Fitting a nanobody to a helical surface of Protease I

A largely helical protein surface that mixes nonpolar side chains with amides and carboxylates poses a double problem: a binder must cover the nonpolar patches while giving partners to the polar groups it takes out of water. The nanobody (VHH) described here faced such a site on Protease I. All structures and outcomes were computed, not measured, each effect coming from a comparison of modelled interfaces.

Target sequence: MTTSLAHKRVAILATNGFEQSELFHPLNALKEANVKVDIISLEKGSIKGWDEDNWGESIKVDLTLQEAKSENYDALVLPGGLFNPDTLRTSNAAIAFIKDFFADEKQRPVAAVCHGPWLLIEAGIVKGRNLTSYPSIQTDLRNAGANWQDAQVLIDGQIITSRNPDDLPAFSEQIIKALSA

Starting nanobody: EVQLVESGGGLVQPGGSLRLSCAASGFNFSLYLMSWVRQAPGKGLEWVAVISIFGRMIDYVDSVKGRFTISRDNAKKSLYLQMNSLRAEDTAVYYCARHYLFTRTEAEIGRLVRGQGTLVTVSS

Structure prediction before any mutation:
């Protein structure tokens, strides 16, 4: 597990208003597994997280969506929050980047937590899939054709989903496990 | 209500040992990197040790390597610092701190969420 992942690269796609723990936990877990991680966003500079009821810490953007190439990554992580996925789902570039992970035979992991699965809806890849999410968007997922379930973590092919920050240890462990396969 | 409560400080002779504890509540402890930082009398905050979310990455300031051991128990929401071979220069108030990113800069250390501290006095 540890040294075999040194050549893996993971993209975390997020913008302002990401749920703070939902970006930092997988980031720290992947770094702890010796995986290289890039923060991909809409604009250069930094993005600011959301910490419960207020703005939280910022993190530097490594590449913009214009700069990033999806083929350079072994996995994609989509944090939640409210402002973050609500903004990203309106970006053609963000949705195209996500779709690329489903456009080939590599079956690269795509992991989404909390409201992050909104982005999977926009990418048009949830029909017939077993998914979870923050409970407030379960109807959105069902209307998009997904089989929503209340579970700590669900894996359906390359898709990994979880509900909220309490699920993050399981969420991050499954991403690392998928990279090890 | 985020709370970090340090304990285990006291007066000890040079060469002695102490074990510090930090009890966390009001947040999901397992999601954060944890550190011990200290402030010696009349000095600024100094980072002492950091432990990653799963405990697999650990680092120390050079002056305590081989003498101090940081550990965590995520199930008990607790952070520990075993301090052996204590020296007079280890005298400080020791703080438990949480953070999202590994950092060592003094400015960033000063902004960390931390407890009220526990006093360690190493004196003959």
């Amino acid at each position: 597990m540890t040294t075999s992942l040194a050549h893996k690269r993971v993209a975390i796609l997020a913008t302002n208003g990401f749920e703070q723990s939902e970006l930092f936990h997988p980031l720290n877990a992947l770094k702890e597994a010796n995986v290289k991680v890039d923060i991909i966003s809409l604009e250069k500079g930094s993005i600011k997280g959301w910490d419960e009821d207020n703005w939280g810490e910022s993190i530097k953007v490594d590449l913009t969506l214009q700069e990033a190439k999806s083929e350079n990554y072994d996995a994609l992580v989509l944090p939640g929050g409210l402002f973050n996925p609500d903004t990203l789902r309106t970006s053609n570039a963000a949705i195209a980047f996500i779709k690329d992970f489903f456009a080939d035979e590599k079956q690269r992991p795509v992991a989404a937590v909390c409201h992050g699965p909104w982005l999977l809806i926009e990418a048009g890849i949830v029909k017939g899939r077993n998914l979870t999410s923050y409970p407030s968007i379960q109807t959105d997922l069902r209307n998009a054709g997904a089989n929503w379930q209340d579970a700590q973590v669900l894996i359906d092919g390359q898709i990994i989903t979880s509900r909220n920050p309490d699920d993050l240890p399981a969420f991050s462990e499954q991403i690392i496990k998928a990279l090890s396969a | 209500e985020v709370q970090l409560v340090e304990s285990g400080g006291g007066l000890v002779q040079p060469g002695g040992s102490l074990r510090l504890s930090c009890a966390a509540s009001g947040f999901n402890f397992s999601l954060y990197l944890m550190s011990w930082v200290r402030q010696a009398p009349g000095k600024g905050l100094e980072w002492v040790a950091v432990i990653s979310i799963f405990g697999r990455m650990i680092d120390y300031v050079d002056s305590v390597k081989g003498r101090f051991t940081i550990s965590r128990d995520n199930a008990k929401k607790s952070l520990y610092l075993q301090m052996n071979s204590l020296r007079a220069e280890d005298t400080a108030v020791y703080y438990c701190a949480r953070h999202y990113l590994f950092t060592r800069t003094e400015a960033e250390i000063g902004r960390l969420v931390r407890g009220q501290g526990t006093l360690v006095t190493v004196s003959s």

Numbering runs sequentially along each chain and follows no antibody scheme. At the start, L31 in the binder's CDR1 lay against target H25, P165, L168 and P169. CDR2 gathered around target E32, while Y100 and L101 of CDR3 met target F24. Each trial was compared with the parent sequence, meaning the best design up to that point.

1. The CDR1 replacement L33→Y made the nanobody far less likely to bind, by the model. Leucine had rested against target N28, whereas the tyrosine variant could not be placed reliably on the target. The large, rigid ring may have needed more room than this position offered. Leucine was retained.

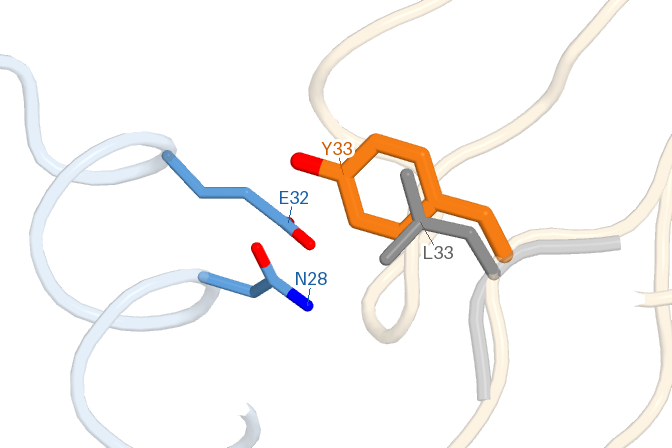
Binder L33→Y beside target N28 and E32, with the old side chain in gray, the new one in orange and target residues in blue. In every panel, a dashed line is a polar contact in that particular model; the text goes by what most predictions agree on, which may be fewer bonds.

2. R56→E, in CDR2, was expected to hurt and was set aside. Arginine and glutamate both lay against target E32 and hydrogen-bonded to it through their backbone, so the contacts did not explain the difference. Charge was a plausible cause, since a positive side chain had become a negative one beside a target carboxylate.

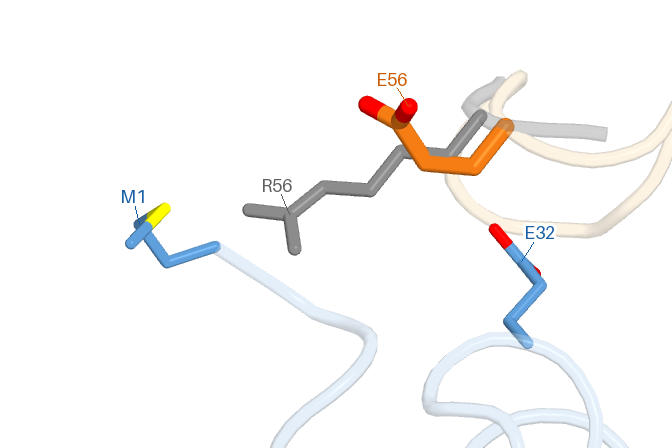
Binder R56→E with target M1 and E32.

3. With L33→N, the nanobody was about as likely to bind as before, by the model, and the parent sequence stood. Asparagine only grazed target N28, where leucine had packed. Elsewhere, binder Y100 gained a hydrogen bond to target D51, and the backbone of binder G55 lost one to target E32. Together with the tyrosine result, this suggested that position 33 tolerated polarity more readily than bulk.

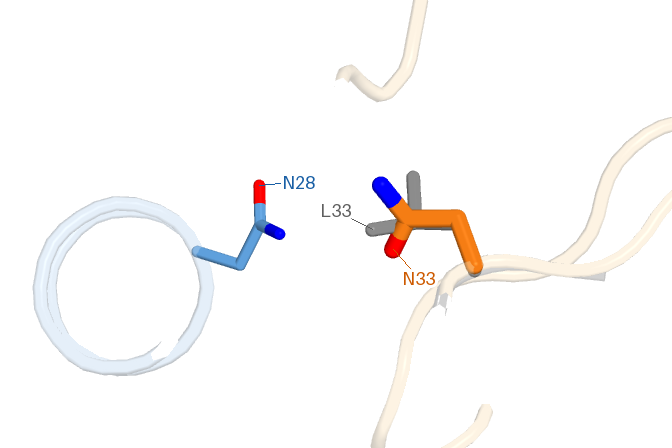
Binder L33→N next to target N28.

4. R111→H, in CDR3, was expected neither to help nor to hurt. Neither side chain made lasting contact with the target, which probably explained the indifference. The backbone hydrogen bond from binder G55 to target E32 again disappeared without evident cost. Arginine stayed in the parent sequence.

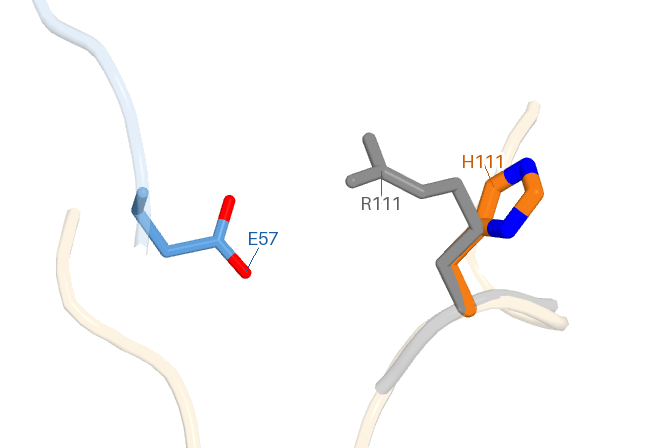
Binder R111→H, shown with target E57.

5. Y100→F gave a nanobody expected to bind about as strongly as the parent sequence, and it was not adopted. Removing the hydroxyl from this CDR3 ring cost a hydrogen bond to target Q20 and the contact with target E57. Phenylalanine still covered target Q20, S21 and F24, and its backbone still bonded to target N28. The ring apparently mattered more than the hydroxyl, perhaps because an interface hydrogen bond often just replaces one made with water.

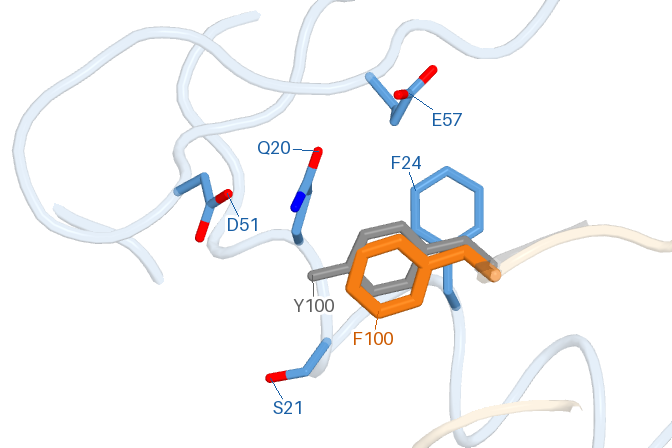
Binder Y100→F among target Q20, S21, F24, D51 and E57.

6. The pair I53→W/R98→V was expected to make a far weaker binder, and both replacements were dropped. I53 in CDR2 had fitted against target H25, N28 and A29, while R98 in CDR3 had no persistent target contact. The variant yielded no dependable model of the complex. Tryptophan might have crowded the target helix, or losing arginine might have disturbed the base of CDR3, but the trial could not separate these possibilities.

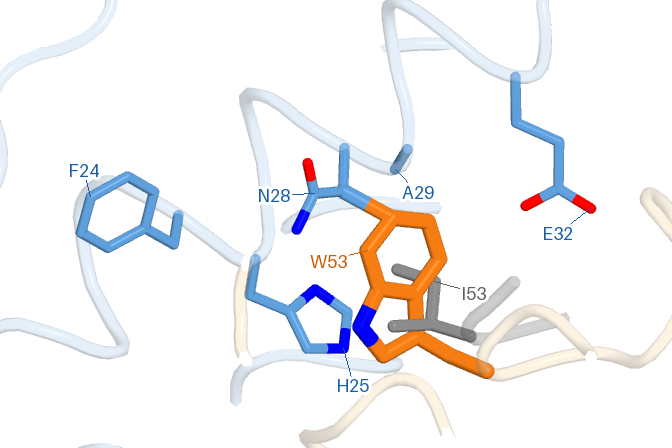
Binder I53→W with target F24, H25, N28, A29 and E32.

7. By the model, I53→V made the nanobody more likely to bind, and valine entered the parent sequence. Though one carbon smaller, it kept the contacts with target H25, N28 and A29, and neighboring binder F54 now reached target H25 and P169. Target E32 lost its backbone hydrogen bond from binder G55 and its packing with binder R56. The shorter side chain may have let the adjacent aromatic ring settle closer, outweighing those losses.

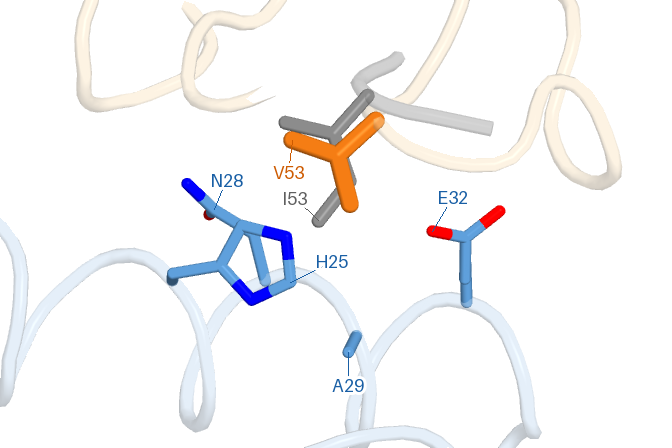
Binder I53→V facing target H25, N28, A29 and E32.

8. S52→D, in CDR2, was expected to hurt greatly, so serine remained. It had touched target E32 and formed a hydrogen bond with it, but with aspartate the nanobody's position on the target became uncertain. A serine hydroxyl can donate a hydrogen bond to a carboxylate, whereas a charged aspartate cannot, and it probably repelled the target glutamate as well.

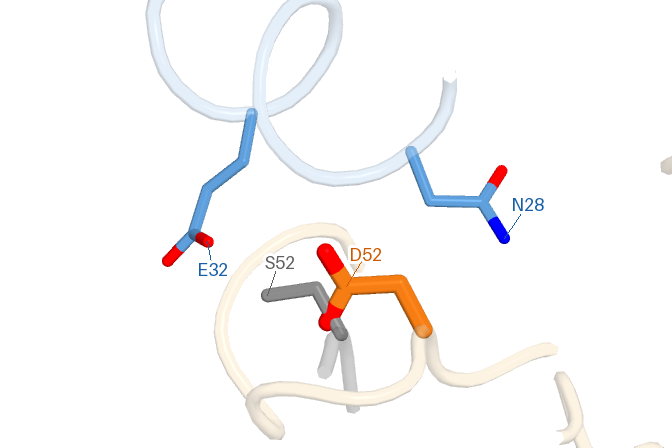
Binder S52→D near target N28 and E32.

9. F54→D left the nanobody far less likely to bind, by the model, and was discarded. This CDR2 phenylalanine had spanned target H25, A29, E32, P169 and S172, bridging two helices while its backbone bonded to E32. No trustworthy arrangement emerged for the variant. Aspartate presumably gave up the broad nonpolar contact and also brought negative charge into an already acidic neighborhood.

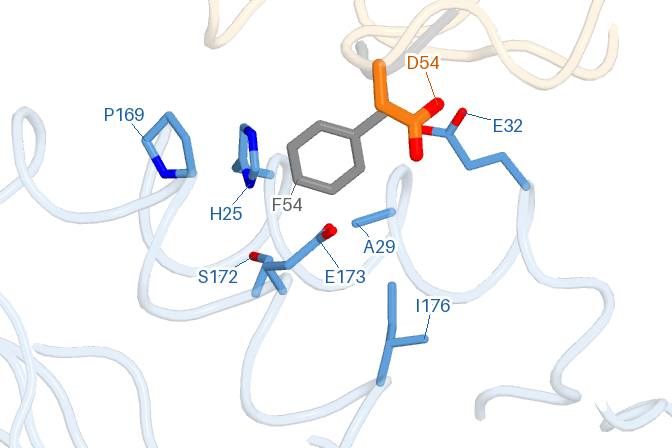
Binder F54→D, superimposed on the parent's pose, with target H25, A29, E32, P169, S172, E173 and I176.

10. Together, V53→H/F54→Y produced what was expected to be a much weaker binder, and the parent sequence was unchanged. Valine and phenylalanine had jointly covered target H25, A29 and their surroundings, but the variant could not be positioned with confidence. Both new side chains were larger and more polar, which may have suited this close-fitting patch poorly. Neither could be blamed individually.

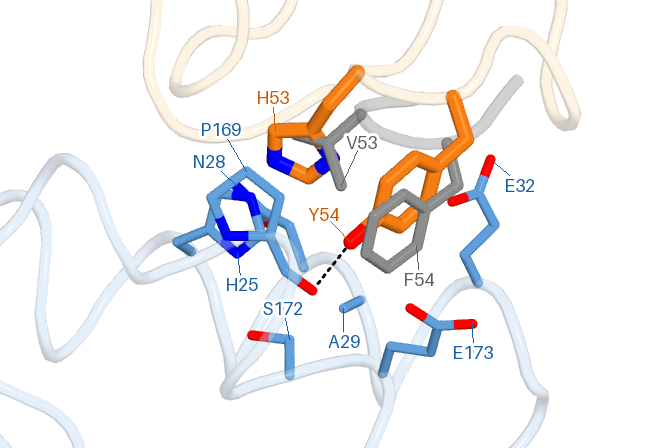
Binder V53→H/F54→Y with target H25, N28, A29, E32, P169, S172 and E173.

11. With Y100→W, the nanobody was expected to be a far stronger binder, and it became the parent sequence. Tryptophan lacked tyrosine's hydrogen bond to target Q20, but covered the same target residues, Q20, S21, F24 and E57, and kept the backbone bond to target N28. In CDR2, V53 gained a backbone hydrogen bond to target E32, and R56 leaned on that glutamate again. Since phenylalanine and tyrosine had performed alike, the likely advantage was the larger surface that an indole ring could bury.

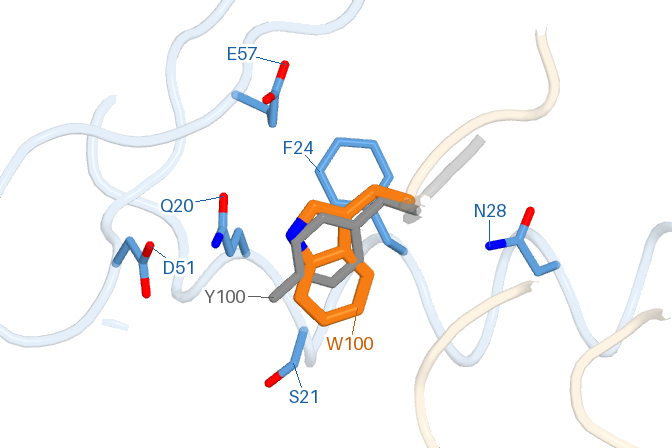
Binder Y100→W among target Q20, S21, F24, N28, D51 and E57.

12. The CDR2 pair S52→G/R56→K was expected to help, and both replacements were carried forward. Glycine gave up serine's hydrogen bond and scarcely met target E32. Lysine kept arginine's packing and backbone bond there, but lacked the salt bridge to target E173 that arginine had made in this parent. Binder F54 stopped packing against target E32, while the backbones of binder G55 and M57 gained hydrogen bonds to it. The loop may have wrapped more snugly around the carboxylate, although neither replacement could be credited alone.

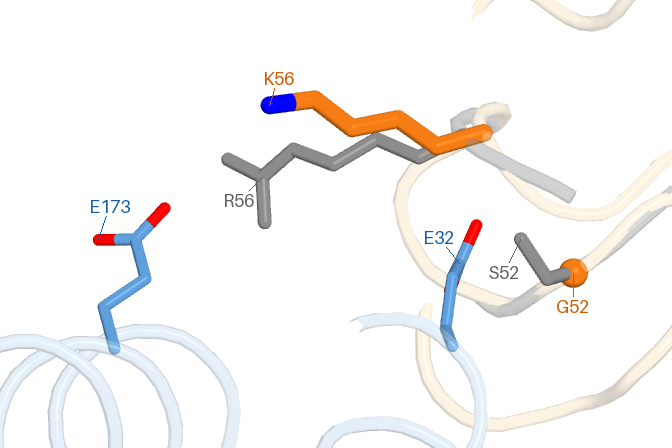
Binder S52→G/R56→K with target E32 and E173.

13. L31→N/W100→Y made binding less likely, by the model, and was not kept. In CDR1, asparagine still touched target H25 and L168, but exchanged leucine's packing against target P165 and P169 for a hydrogen bond to the P165 backbone. In CDR3, tyrosine lost tryptophan's contact with target S21. Target E32 also lost its packing with binder K56 and its backbone bond from binder M57. Reduced nonpolar coverage at either replaced position could have been responsible.

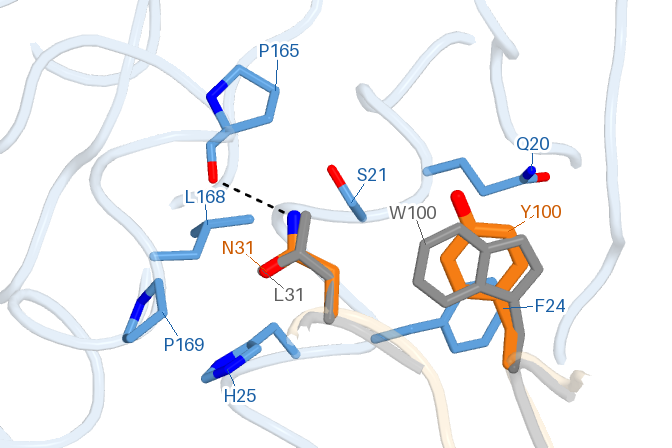
Binder L31→N/W100→Y with target Q20, S21, F24, H25, P165, L168 and P169.

14. On its own, W100→Y was expected to give a weaker binder, so tryptophan stayed. Tyrosine held on to target Q20, S21 and F24 and to the backbone bond with target N28, but no longer reached target E57. The backbone bond from binder M57 to target E32 was again lost. This supported the case for the larger ring and showed that the reversion could account for the previous result, leaving the effect of L31→N unresolved.

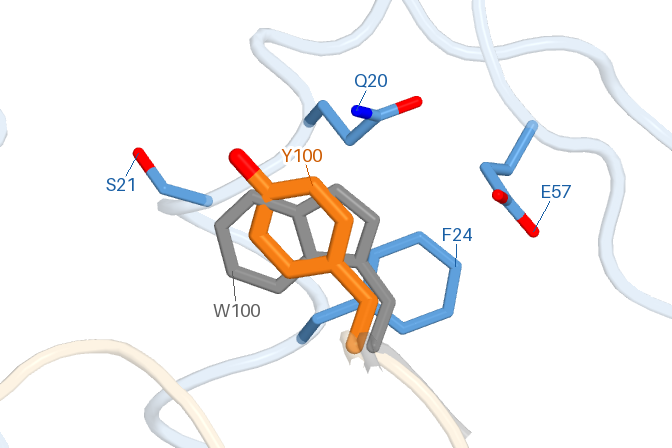
Binder W100→Y against target Q20, S21, F24 and E57.

15. The replacement V53→L was expected to hurt, and valine was retained. Leucine made the same contacts with target H25, N28 and A29 and the same backbone bond to target E32. The difference appeared next door, where binder F54 gained contact with target E32 but lost target H25, P169 and S172. Like isoleucine, leucine seemed just large enough to hold the neighboring ring away from the helix bearing P169.

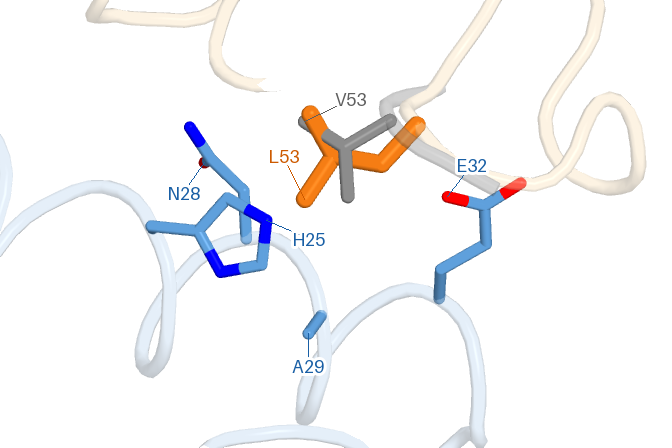
Binder V53→L facing target H25, N28, A29 and E32.

The best design was the one from trial 12. It carried S52→G/I53→V/R56→K/Y100→W and was expected to be a far stronger binder than the starting nanobody. Its confidently modelled interface also included a hydrogen bond from the binder's own N28 to target D166, and contacts from binder F54 to target E173 and from binder L101 to target I59.

Final nanobody: EVQLVESGGGLVQPGGSLRLSCAASGFNFSLYLMSWVRQAPGKGLEWVAVIGVFGKMIDYVDSVKGRFTISRDNAKKSLYLQMNSLRAEDTAVYYCARHWLFTRTEAEIGRLVRGQGTLVTVSS

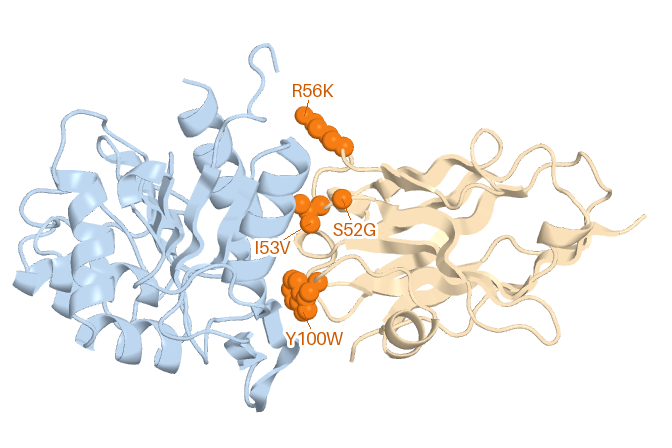
The whole final complex, with the target in pale blue, the binder in pale orange and side chains that differ from the start as orange spheres.

The predictions favored a binder with two aromatic anchors: tryptophan at position 100, lying over target Q20, S21, F24 and E57, and phenylalanine at position 54, bridging the helices that carry target H25 and P169. Beside the latter, position 53 did best with compact, nonpolar valine. Target E32 was best served by backbone hydrogen bonds from binder residues 53 to 57, in a loop pairing glycine at 52 with lysine at 56. Binder leucines 31, 33 and 101 completed the surface, although 33 also accepted asparagine. The predictions disfavored acidic side chains at binder positions 52, 54 and 56, a bulky ring at 33, side chains larger than valine at 53, and a smaller ring in place of tryptophan at 100.